Target, a putative Hsp20 from Halobacteriales: MSSSVGESVLKRVLDGVGRFAGRAQERRPLATDLLESDDAYLVVFDAPDASAGDVQVRFSERSVHVRIDRTREHREGFEMRFPGRGLSLDGSVTLPAEATVDPDTASASLTTEGTLEVELPKVEDPDDGPIRISTDEGETADDETAEDTSVETDEKTTDDVDEF

Starting nanobody (VHH), numbered sequentially along the chain: EVQLVESGGGLVQPGGSLRLSCVGSGRTFIAYTIGWYRQAPGQEPEFLARINSLQYAKYADSVKGRFTISRDLAKSTVYLQMDYLKPEDTAVYYCNAYDKRRGEEAWGQGTQVTVSS

Predicted structure:
Amino acid sequence: MSSSVGESVLKRVLDGVGRFAGRAQERRPLATDLLESDDAYLVVFDAPDASAGDVQVRFSERSVHVRIDRTREHREGFEMRFPGRGLSLDGSVTLPAEATVDPDTASASLTTEGTLEVELPKVEDPDDGPIRISTDEGETADDETAEDTSVETDEKTTDDVDEF
Amino acid sequence: EVQLVESGGGLVQPGGSLRLSCVGSGRTFIAYTIGWYRQAPGQEPEFLARINSLQYAKYADSVKGRFTISRDLAKSTVYLQMDYLKPEDTAVYYCNAYDKRRGEEAWGQGTQVTVSS
């Protein structure tokens, strides 16, 4: 019934299926949650078996992008038969259209639970009222002040209104 | 927990270039925003540039256009490329790491940059 030929074929099939499964995992985006508080957005990515050196995070075009390049630990005395885990994983989340965030103050954290958390603080809205009547001048002080107090993207009209 | 080691300082002629490296250690390096500062004798420390783990960079006006900060998370390294150096750039250059979530800050030992003919 079972022969060494049948056993050898099974080993090749398992190895092949494993490599296929790993590549399939690599094509699927990492699972994510997007959370929102009064002051920030929080993006949570699955980051299984990743260390800090395996992870790259980038924010561009209103999206958080994550890349994980992990490796398999060598296990002395064990032989790989089904290499089913993907090694190069990625994911991204595009923030809602209304989101206004300050990427300079953003941070990333790799949790012990195997997730990557990316926090993006909201930019304090440029005054919901008229465009310039607010505090746009705060940005001329220092870089630190510009980080904290202003949104320069909304200067559709002149800010420097010394009208009265 | 995080320790920083700067390298790449030295003597360079005016108009020349140098690339400083700041290598971090510790498993939480990803959480840090890394910055470069310099201090010349008799002067207050000066902020130059910073970059967070999302690759967002910010520069002081005094060096914008001449200095470029970059970050390689996989190597736990942040670089400061300094071009068109002037004698006024002579100073000790320090790397700084700041983690807002943990309230932690660390400084490197400094590396001397001297711009002179």
């Amino acid at each position: 019934m079972s022969s060494s030929v049948g056993e050898s074929v099974l080993k090749r099939v398992l190895d092949g299926v494993g490599r296929f499964a790993g590549r399939a995992q690599e094509r699927r985006p990492l699972a994510t949650d997007l959370l929102e508080s009064d002051d920030a957005y929080l993006v949570v990515f699955d980051a299984p078996d990743a260390s800090a050196g395996d992870v790259q995070v980038r924010f561009s075009e209103r999206s958080v992008h994550v890349r994980i390049d992990r490796t398999r630990e060598h296990r002395e005395g064990f032989e790989m038969r089904f290499p089913g885990r993907g090694l190069s994983l990625d994911g991204s989340v595009t923030l809602p259209a209304e989101a206004t965030v300050d990427p300079d103050t953003a941070s990333a954290s790799l949790t012990t639970e195997g997730t990557l958390e990316v926090e993006l603080p909201k930019v304090e809205d440029p005054d919901d009222g008229p465009i310039r009547i607010s505090t746009d001048e705060g940005e001329t002080a220092d870089d630190e002040t510009a980080e904290d107090t202003s949104v320069e993207t909304d200067e559709k009209t002149t800010d420097d209104v010394d009208e009265f | 927990e995080v320790q920083l080691v700067e390298s790449g300082g030295g003597l360079v002629q005016p108009g020349g270039s140098l690339r400083l490296s700041c290598v971090g250690s510790g498993r939480t390096f990803i959480a840090y925003t890394i910055g470069w500062y310099r201090q010349a004798p008799g002067q207050e420390p000066e902020f130059l540039a910073r970059i967070n783990s999302l690759q967002y960079a910010k520069y002081a006006d005094s060096v914008k256009g001449r200095f470029t900060i970059s970050r390689d998370l996989a190597k736990s390294t942040v670089y400061l490329q300094m071009d068109y150096l002037k004698p006024e750039d002579t100073a000790v250059y320090y790397c700084n790491a700041y983690d807002k979530r943990r309230g932690e800050e660390a400084w490197g030992q400094g590396t001397q940059v001297t711009v002179s003919s």

All structures and binding outcomes here are computed predictions, with no affinity measurements behind them.

## Mutant 1: Gln55Trp

Gln55Trp, in the binder's CDR2, was predicted to leave binding about the same. Gln55 had only grazed target Val57, whereas the tryptophan lay against target Gln56. The binder shifted, bringing its Ser53 against target Ser107 and Ala108 while its Ile30 lost Ala108. These gains and losses may have cancelled, and the starting design remained the parent.

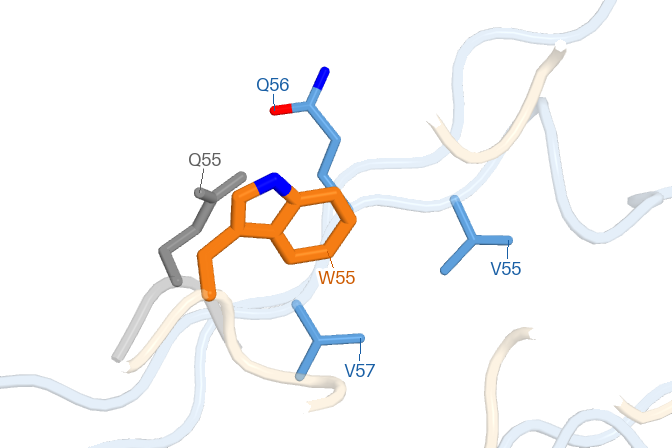
Gln55Trp near target Val55, Gln56 and Val57, with the old side chain gray, the new one orange and target residues blue. Dashes in these pictures mark polar contacts in a single prediction; the discussion ignores those that don't recur across predictions.

## Mutant 2: Tyr56Met

Predicted binding diminished with Tyr56Met, also in CDR2. The tyrosine had rested on Pro103 and Asp104 in a short target helix, and methionine kept only Pro103. Aromatic rings often stack well on proline, so a thin, flexible chain was probably a poorer cover for this patch. The mutation was dropped.

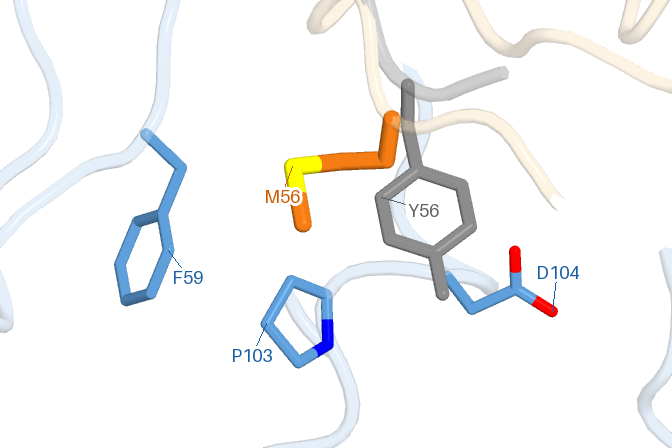
Tyr56Met beside target Phe59, Pro103 and Asp104.

## Mutant 3: Tyr56Leu + Lys58Thr

The CDR2 pair Tyr56Leu + Lys58Thr was predicted to diminish binding. Leucine still reached target Pro103 and Asp104, and threonine, like the lysine before it, only brushed Asp104. However, the binder moved. Its Ser53 gained packing on target Ser107 and Ala108, but its Asn52 lost a hydrogen bond to the backbone of target Ala106. That loss may have mattered, though it could not be assigned to either mutation, and neither was kept.

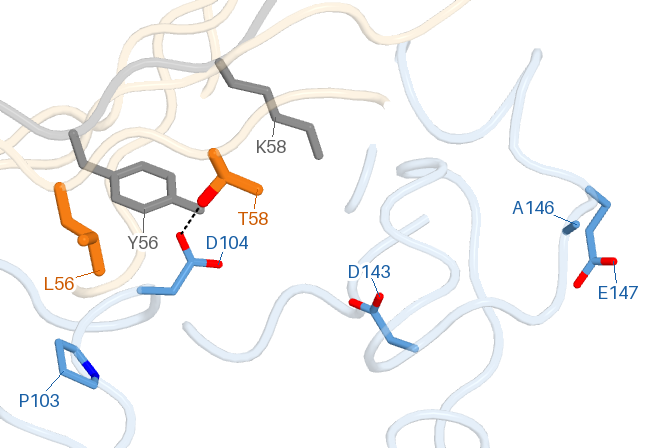
Tyr56Leu + Lys58Thr near target Pro103 and Asp104.

## Mutant 4: Lys100Pro

In CDR3, Lys100Pro was predicted to boost binding. The lysine had made no consistent contact with the target, while proline, in an adjusted pose, packed against Ser107 on a target strand. Proline also restricts the backbone, so it may have steadied the loop next to binder Arg101, which had formed salt bridges with target Glu117 and Glu119 in the starting design. This mutant became the parent.

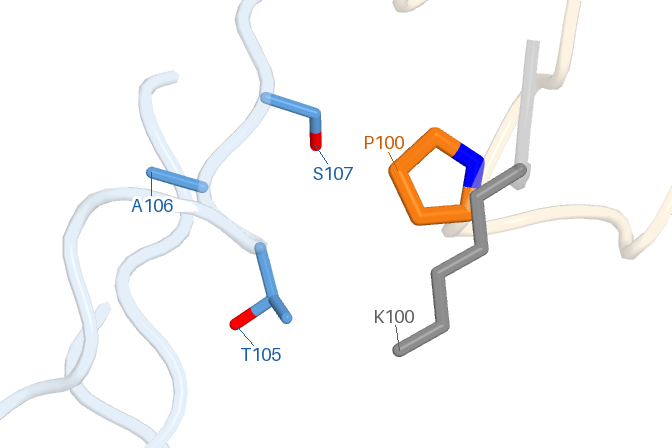
Lys100Pro alongside target Thr105, Ala106 and Ser107.

## Mutant 5: Leu54Gly

Leu54Gly in CDR2 was predicted to diminish binding sharply, and no reliable bound arrangement emerged. In the parent, Leu54 sat among target Val57, Ala106, Ser107 and Val118, a largely hydrophobic patch spanning several strands. Glycine has no side chain to fill that space and also loosens the backbone, so the mutation probably removed a central anchor. The parent kept its leucine.

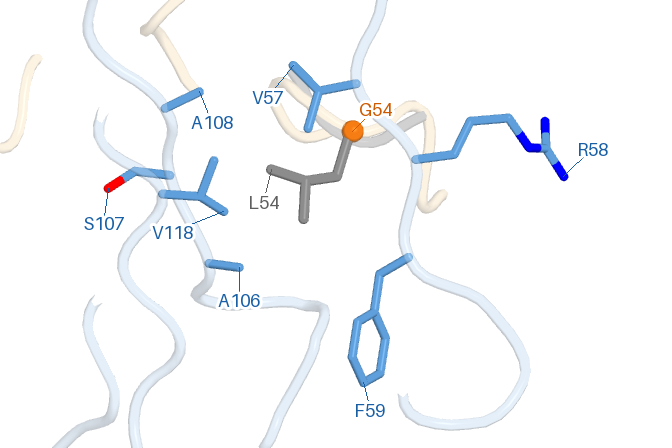
Leu54Gly laid onto the parent's pose, among target Val57, Phe59, Ala106, Ser107 and Val118.

## Mutant 6: Ser53Gln + Lys58Tyr

Combining Ser53Gln + Lys58Tyr in CDR2 greatly diminished predicted binding. The mutant could not be placed on the target with confidence, leaving only the old contacts as a guide. Ser53 had hydrogen-bonded to the backbone of target Ala108, while Lys58 had been at the fringe of target Asp104. Glutamine may be too long to make serine's close-range bond, but the tyrosine could also have contributed. Both were discarded.

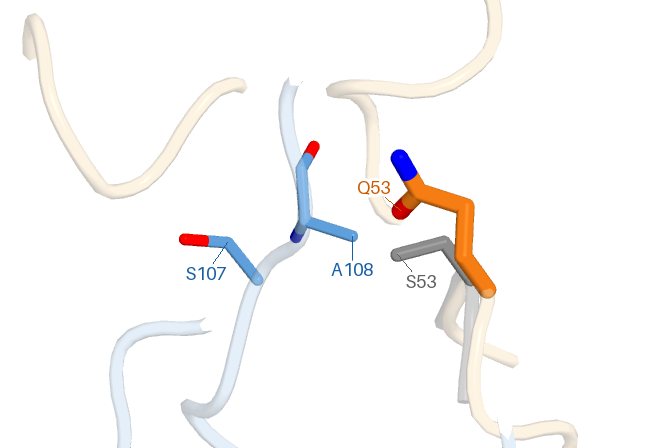
Ser53Gln laid onto the parent's pose, next to target Ser107 and Ala108.

## Mutant 7: Ser53Tyr + Lys58Asp

Ser53Tyr + Lys58Asp was predicted to diminish binding severely, again without a trustworthy complex. Tyrosine put a large ring where serine had bonded to the target's Ala108 backbone. Aspartate replaced a positive charge with a negative one near target Asp104. Crowding and charge repulsion were both plausible causes, and this mutant could not separate them. The parent was unchanged.

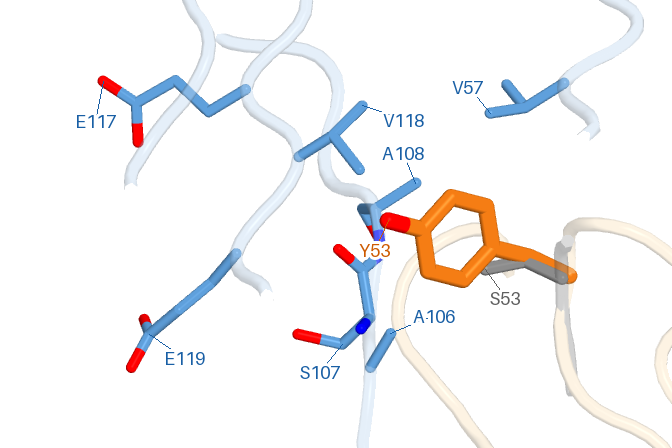
Ser53Tyr laid onto the parent's pose, near target Val57, Ala106, Ser107, Ala108 and Val118.

## Mutant 8: Ile30Leu

A boost in binding was predicted for Ile30Leu in CDR1. In the parent, isoleucine had touched target Ala52. With the binder repositioned, leucine lay instead along target Ala108, Ser109 and Leu110, and binder Ser53 gained packing on Ala108. The two side chains are the same size, but leucine branches farther from the backbone, which probably suited the surface of this strand better. The mutation was carried forward with Lys100Pro.

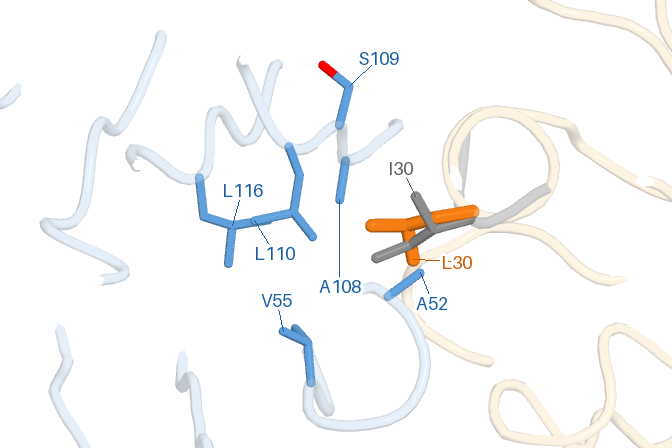
Ile30Leu among target Ala52, Ala108, Ser109 and Leu110.

## Mutant 9: Leu54Phe + Tyr56Lys

With Leu54Phe + Tyr56Lys in CDR2, predicted binding was heavily diminished, and no dependable pose was found. Leu54 had fitted against target Val57, Ala106, Ser107 and Val118, and Tyr56 had covered target Pro103 and Asp104. Phenylalanine is hydrophobic but may have been too large or rigid for the leucine's site. Lysine might have paired with Asp104, yet offered no ring for Pro103. Either change could have been responsible, and both were rejected.

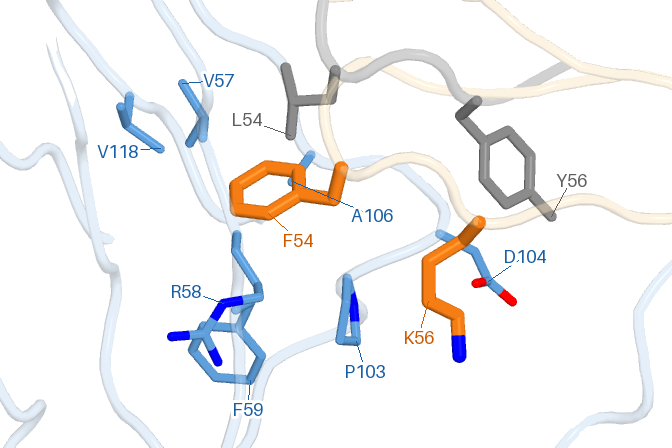
Leu54Phe + Tyr56Lys near target Val57, Phe59, Pro103, Asp104, Ala106 and Val118.

## Mutant 10: Gln55Trp

Tried on the current parent, Gln55Trp was again predicted to make little difference to binding. The glutamine's marginal contact with target Val57 gave way to tryptophan packing on target Gln56 and Arg58. As the pose changed, binder framework residue Leu73 met target Ala52 and Gly53, but binder Leu30 lost target Leu110. The large ring seemed to redistribute contacts without improving the overall fit, so Gln55 stayed.

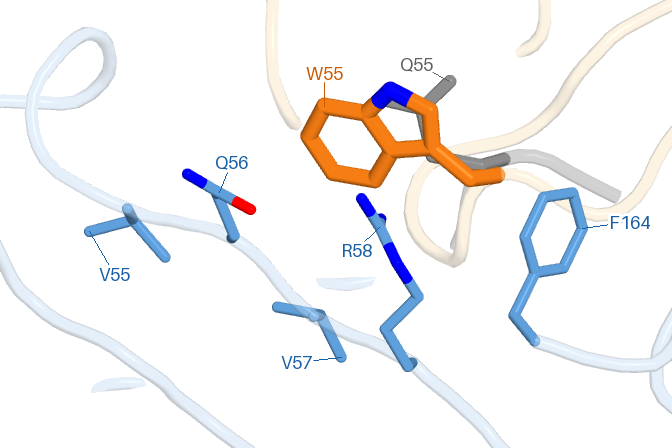
Gln55Trp next to target Val55, Gln56, Val57 and Arg58.

## Mutant 11: Ser53Phe

Ser53Phe, a single change in CDR2, was predicted to diminish binding. Serine had packed on target Ser107 and Ala108 and bonded to the Ala108 backbone. Phenylalanine spread farther, also reaching target Val57, Ala106 and Val118, but the hydrogen bond was gone.

The binder shifted as well. Its Leu54 gained target Pro103 and its Arg101 gained target Ser107, but its Asn52 and Leu54 both lost target Ala106, and its Leu30 lost target Leu110. The ring apparently intruded on Leu54's patch, and the extra packing did not make up for the disruption. Serine was retained.

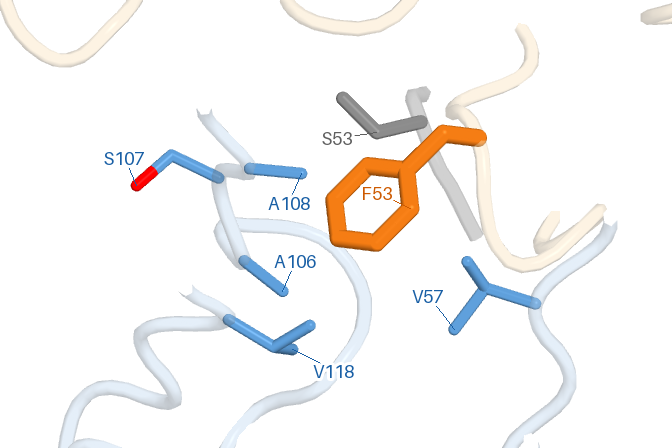
Ser53Phe against target Val57, Ala106, Ser107, Ala108 and Val118.

## Mutant 12: Asn52Val + Gln55Val

A large drop in binding was predicted for Asn52Val + Gln55Val in CDR2, which gave no credible docked structure. Asn52 had hydrogen-bonded to the target backbone at Pro103, Asp104 and Ala106, something valine's side chain cannot do. Gln55 had scarcely met target Val57 and had tolerated tryptophan. Losing the asparagine was therefore the likelier cause, though it was not tested alone. Neither mutation was adopted.

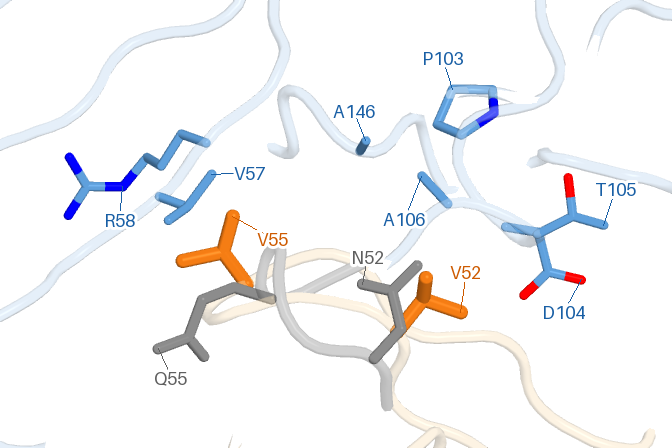
Asn52Val + Gln55Val laid onto the parent's pose, near target Val57, Pro103, Asp104 and Ala106.

## Mutant 13: Phe29Leu + Ala57Ile

Phe29Leu + Ala57Ile, in CDR1 and CDR2 respectively, was predicted to boost binding. Neither position made a stable target contact before or after, so direct contacts did not explain the gain. The pose did shift, with binder Thr28 now packing on target Ala52 and binder Gln55 hydrogen-bonding to the backbone of target Val57. One or both mutations may have altered how the loops were supported. They went forward together in the new parent.

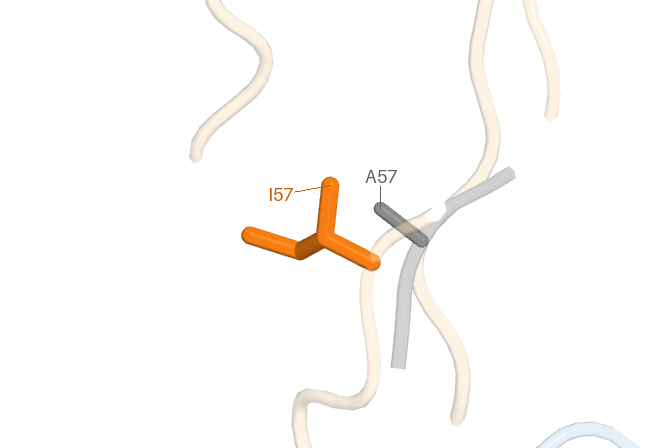
Ala57Ile in the binder, with no target residue close enough to be drawn.

## Mutant 14: Asn52Tyr + Tyr56Phe

The CDR2 combination Asn52Tyr + Tyr56Phe strongly diminished predicted binding. Tyr52 packed on target Asp104 and Thr105, giving up the asparagine's bonds to the backbone of Pro103, Asp104 and Ala106. Phe56 covered target Pro103 and Asp104 much as the tyrosine had.

With the binder displaced, its Arg50 lost the salt bridge to target Asp104, its Ser53 lost packing on target Ala108, and its Leu54 left target Phe59. Bulk at position 52 may have pushed CDR2 out of place, although a role for the missing Tyr56 hydroxyl could not be excluded. The pair was dropped.

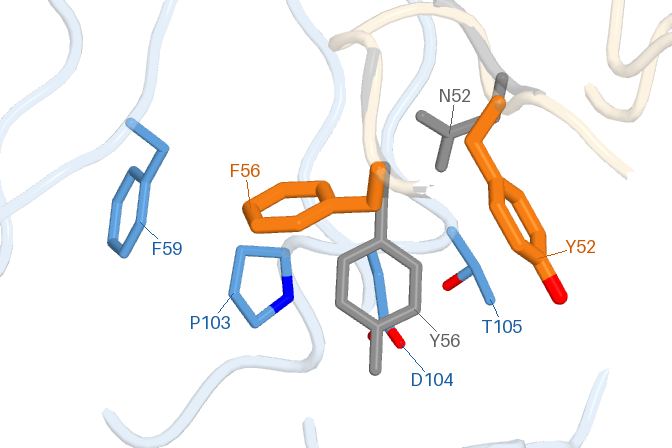
Asn52Tyr + Tyr56Phe near target Phe59, Pro103, Asp104 and Thr105, with the parent laid onto the new pose.

## Mutant 15: Leu30Val + Lys58Tyr

Leu30Val + Lys58Tyr, in CDR1 and CDR2, was predicted to diminish binding by a wide margin. Leucine had spanned target Ala52, Ala108 and Leu110, while the shorter valine reached only Ala52. Tyr58 lost even the lysine's faint contact with target Asp104, and binder Arg101 picked up target Ser107 as the pose moved. Valine branches near the backbone, like the earlier isoleucine, and may have shared its poor reach to the strand. Lys58Tyr had also appeared in another poor mutant, however, so it may have contributed. The parent stood.

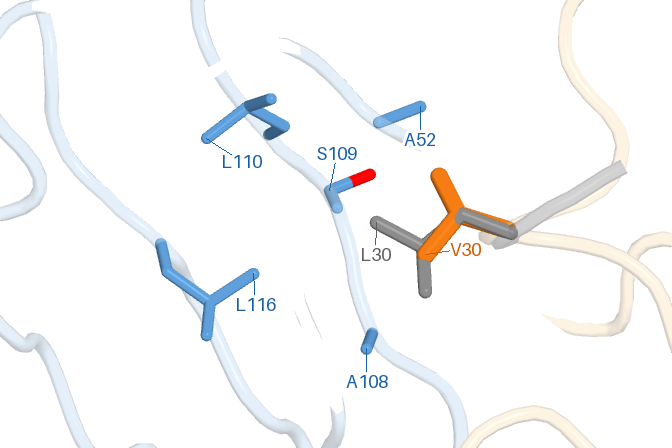
Leu30Val near target Ala52, Ala108, Ser109 and Leu110.

## The resulting design

The best design overall was mutant 13, carrying Phe29Leu + Ile30Leu + Ala57Ile + Lys100Pro. It was predicted to bind far better than the start, with a confidently modelled interface.

Final sequence: EVQLVESGGGLVQPGGSLRLSCVGSGRTLLAYTIGWYRQAPGQEPEFLARINSLQYIKYADSVKGRFTISRDLAKSTVYLQMDYLKPEDTAVYYCNAYDPRRGEEAWGQGTQVTVSS

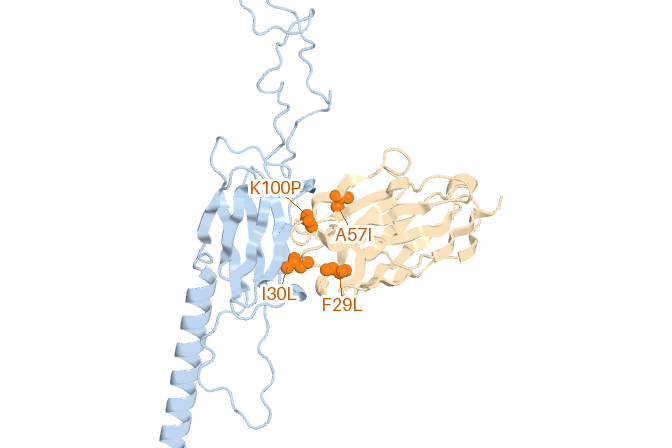
The whole final complex, with the target pale blue, the binder pale orange and side chains that differ from the start as orange spheres.

## What this target wanted

The predictions favored a closely fitted CDR2. Binder Asn52 supplied a compact amide for the target backbone at Pro103, Asp104 and Ala106, and Ser53 a small polar side chain against the target's Ala108 backbone. Leu54 provided a medium-sized hydrophobic anchor among target Val57, Phe59, Ala106, Ser107 and Val118, while Tyr56 laid a ring over target Pro103 and Asp104.

Around that core, the models favored leucine at binder position 30, reaching target Ala108 and Leu110, and proline at 100, against target Ser107. Binder Ala31 paired backbone to backbone with target Ala108. Binder Arg50 and Arg101 matched the target's acidic Asp104 and Glu117/Glu119, respectively, although neither arginine was varied. Binder Leu29 and Ile57 helped as a pair, apparently indirectly.

The predictions argued against enlarging Ser53, stripping Leu54 of its side chain or trading Tyr56 for methionine. Replacing Asn52 or Lys58 also went with poorer designs, but only ever alongside another mutation. Tryptophan at binder position 55 brought no net gain. Extra packing was not enough by itself, and the models favored changes that left CDR2's hydrogen bonds to the target backbone intact.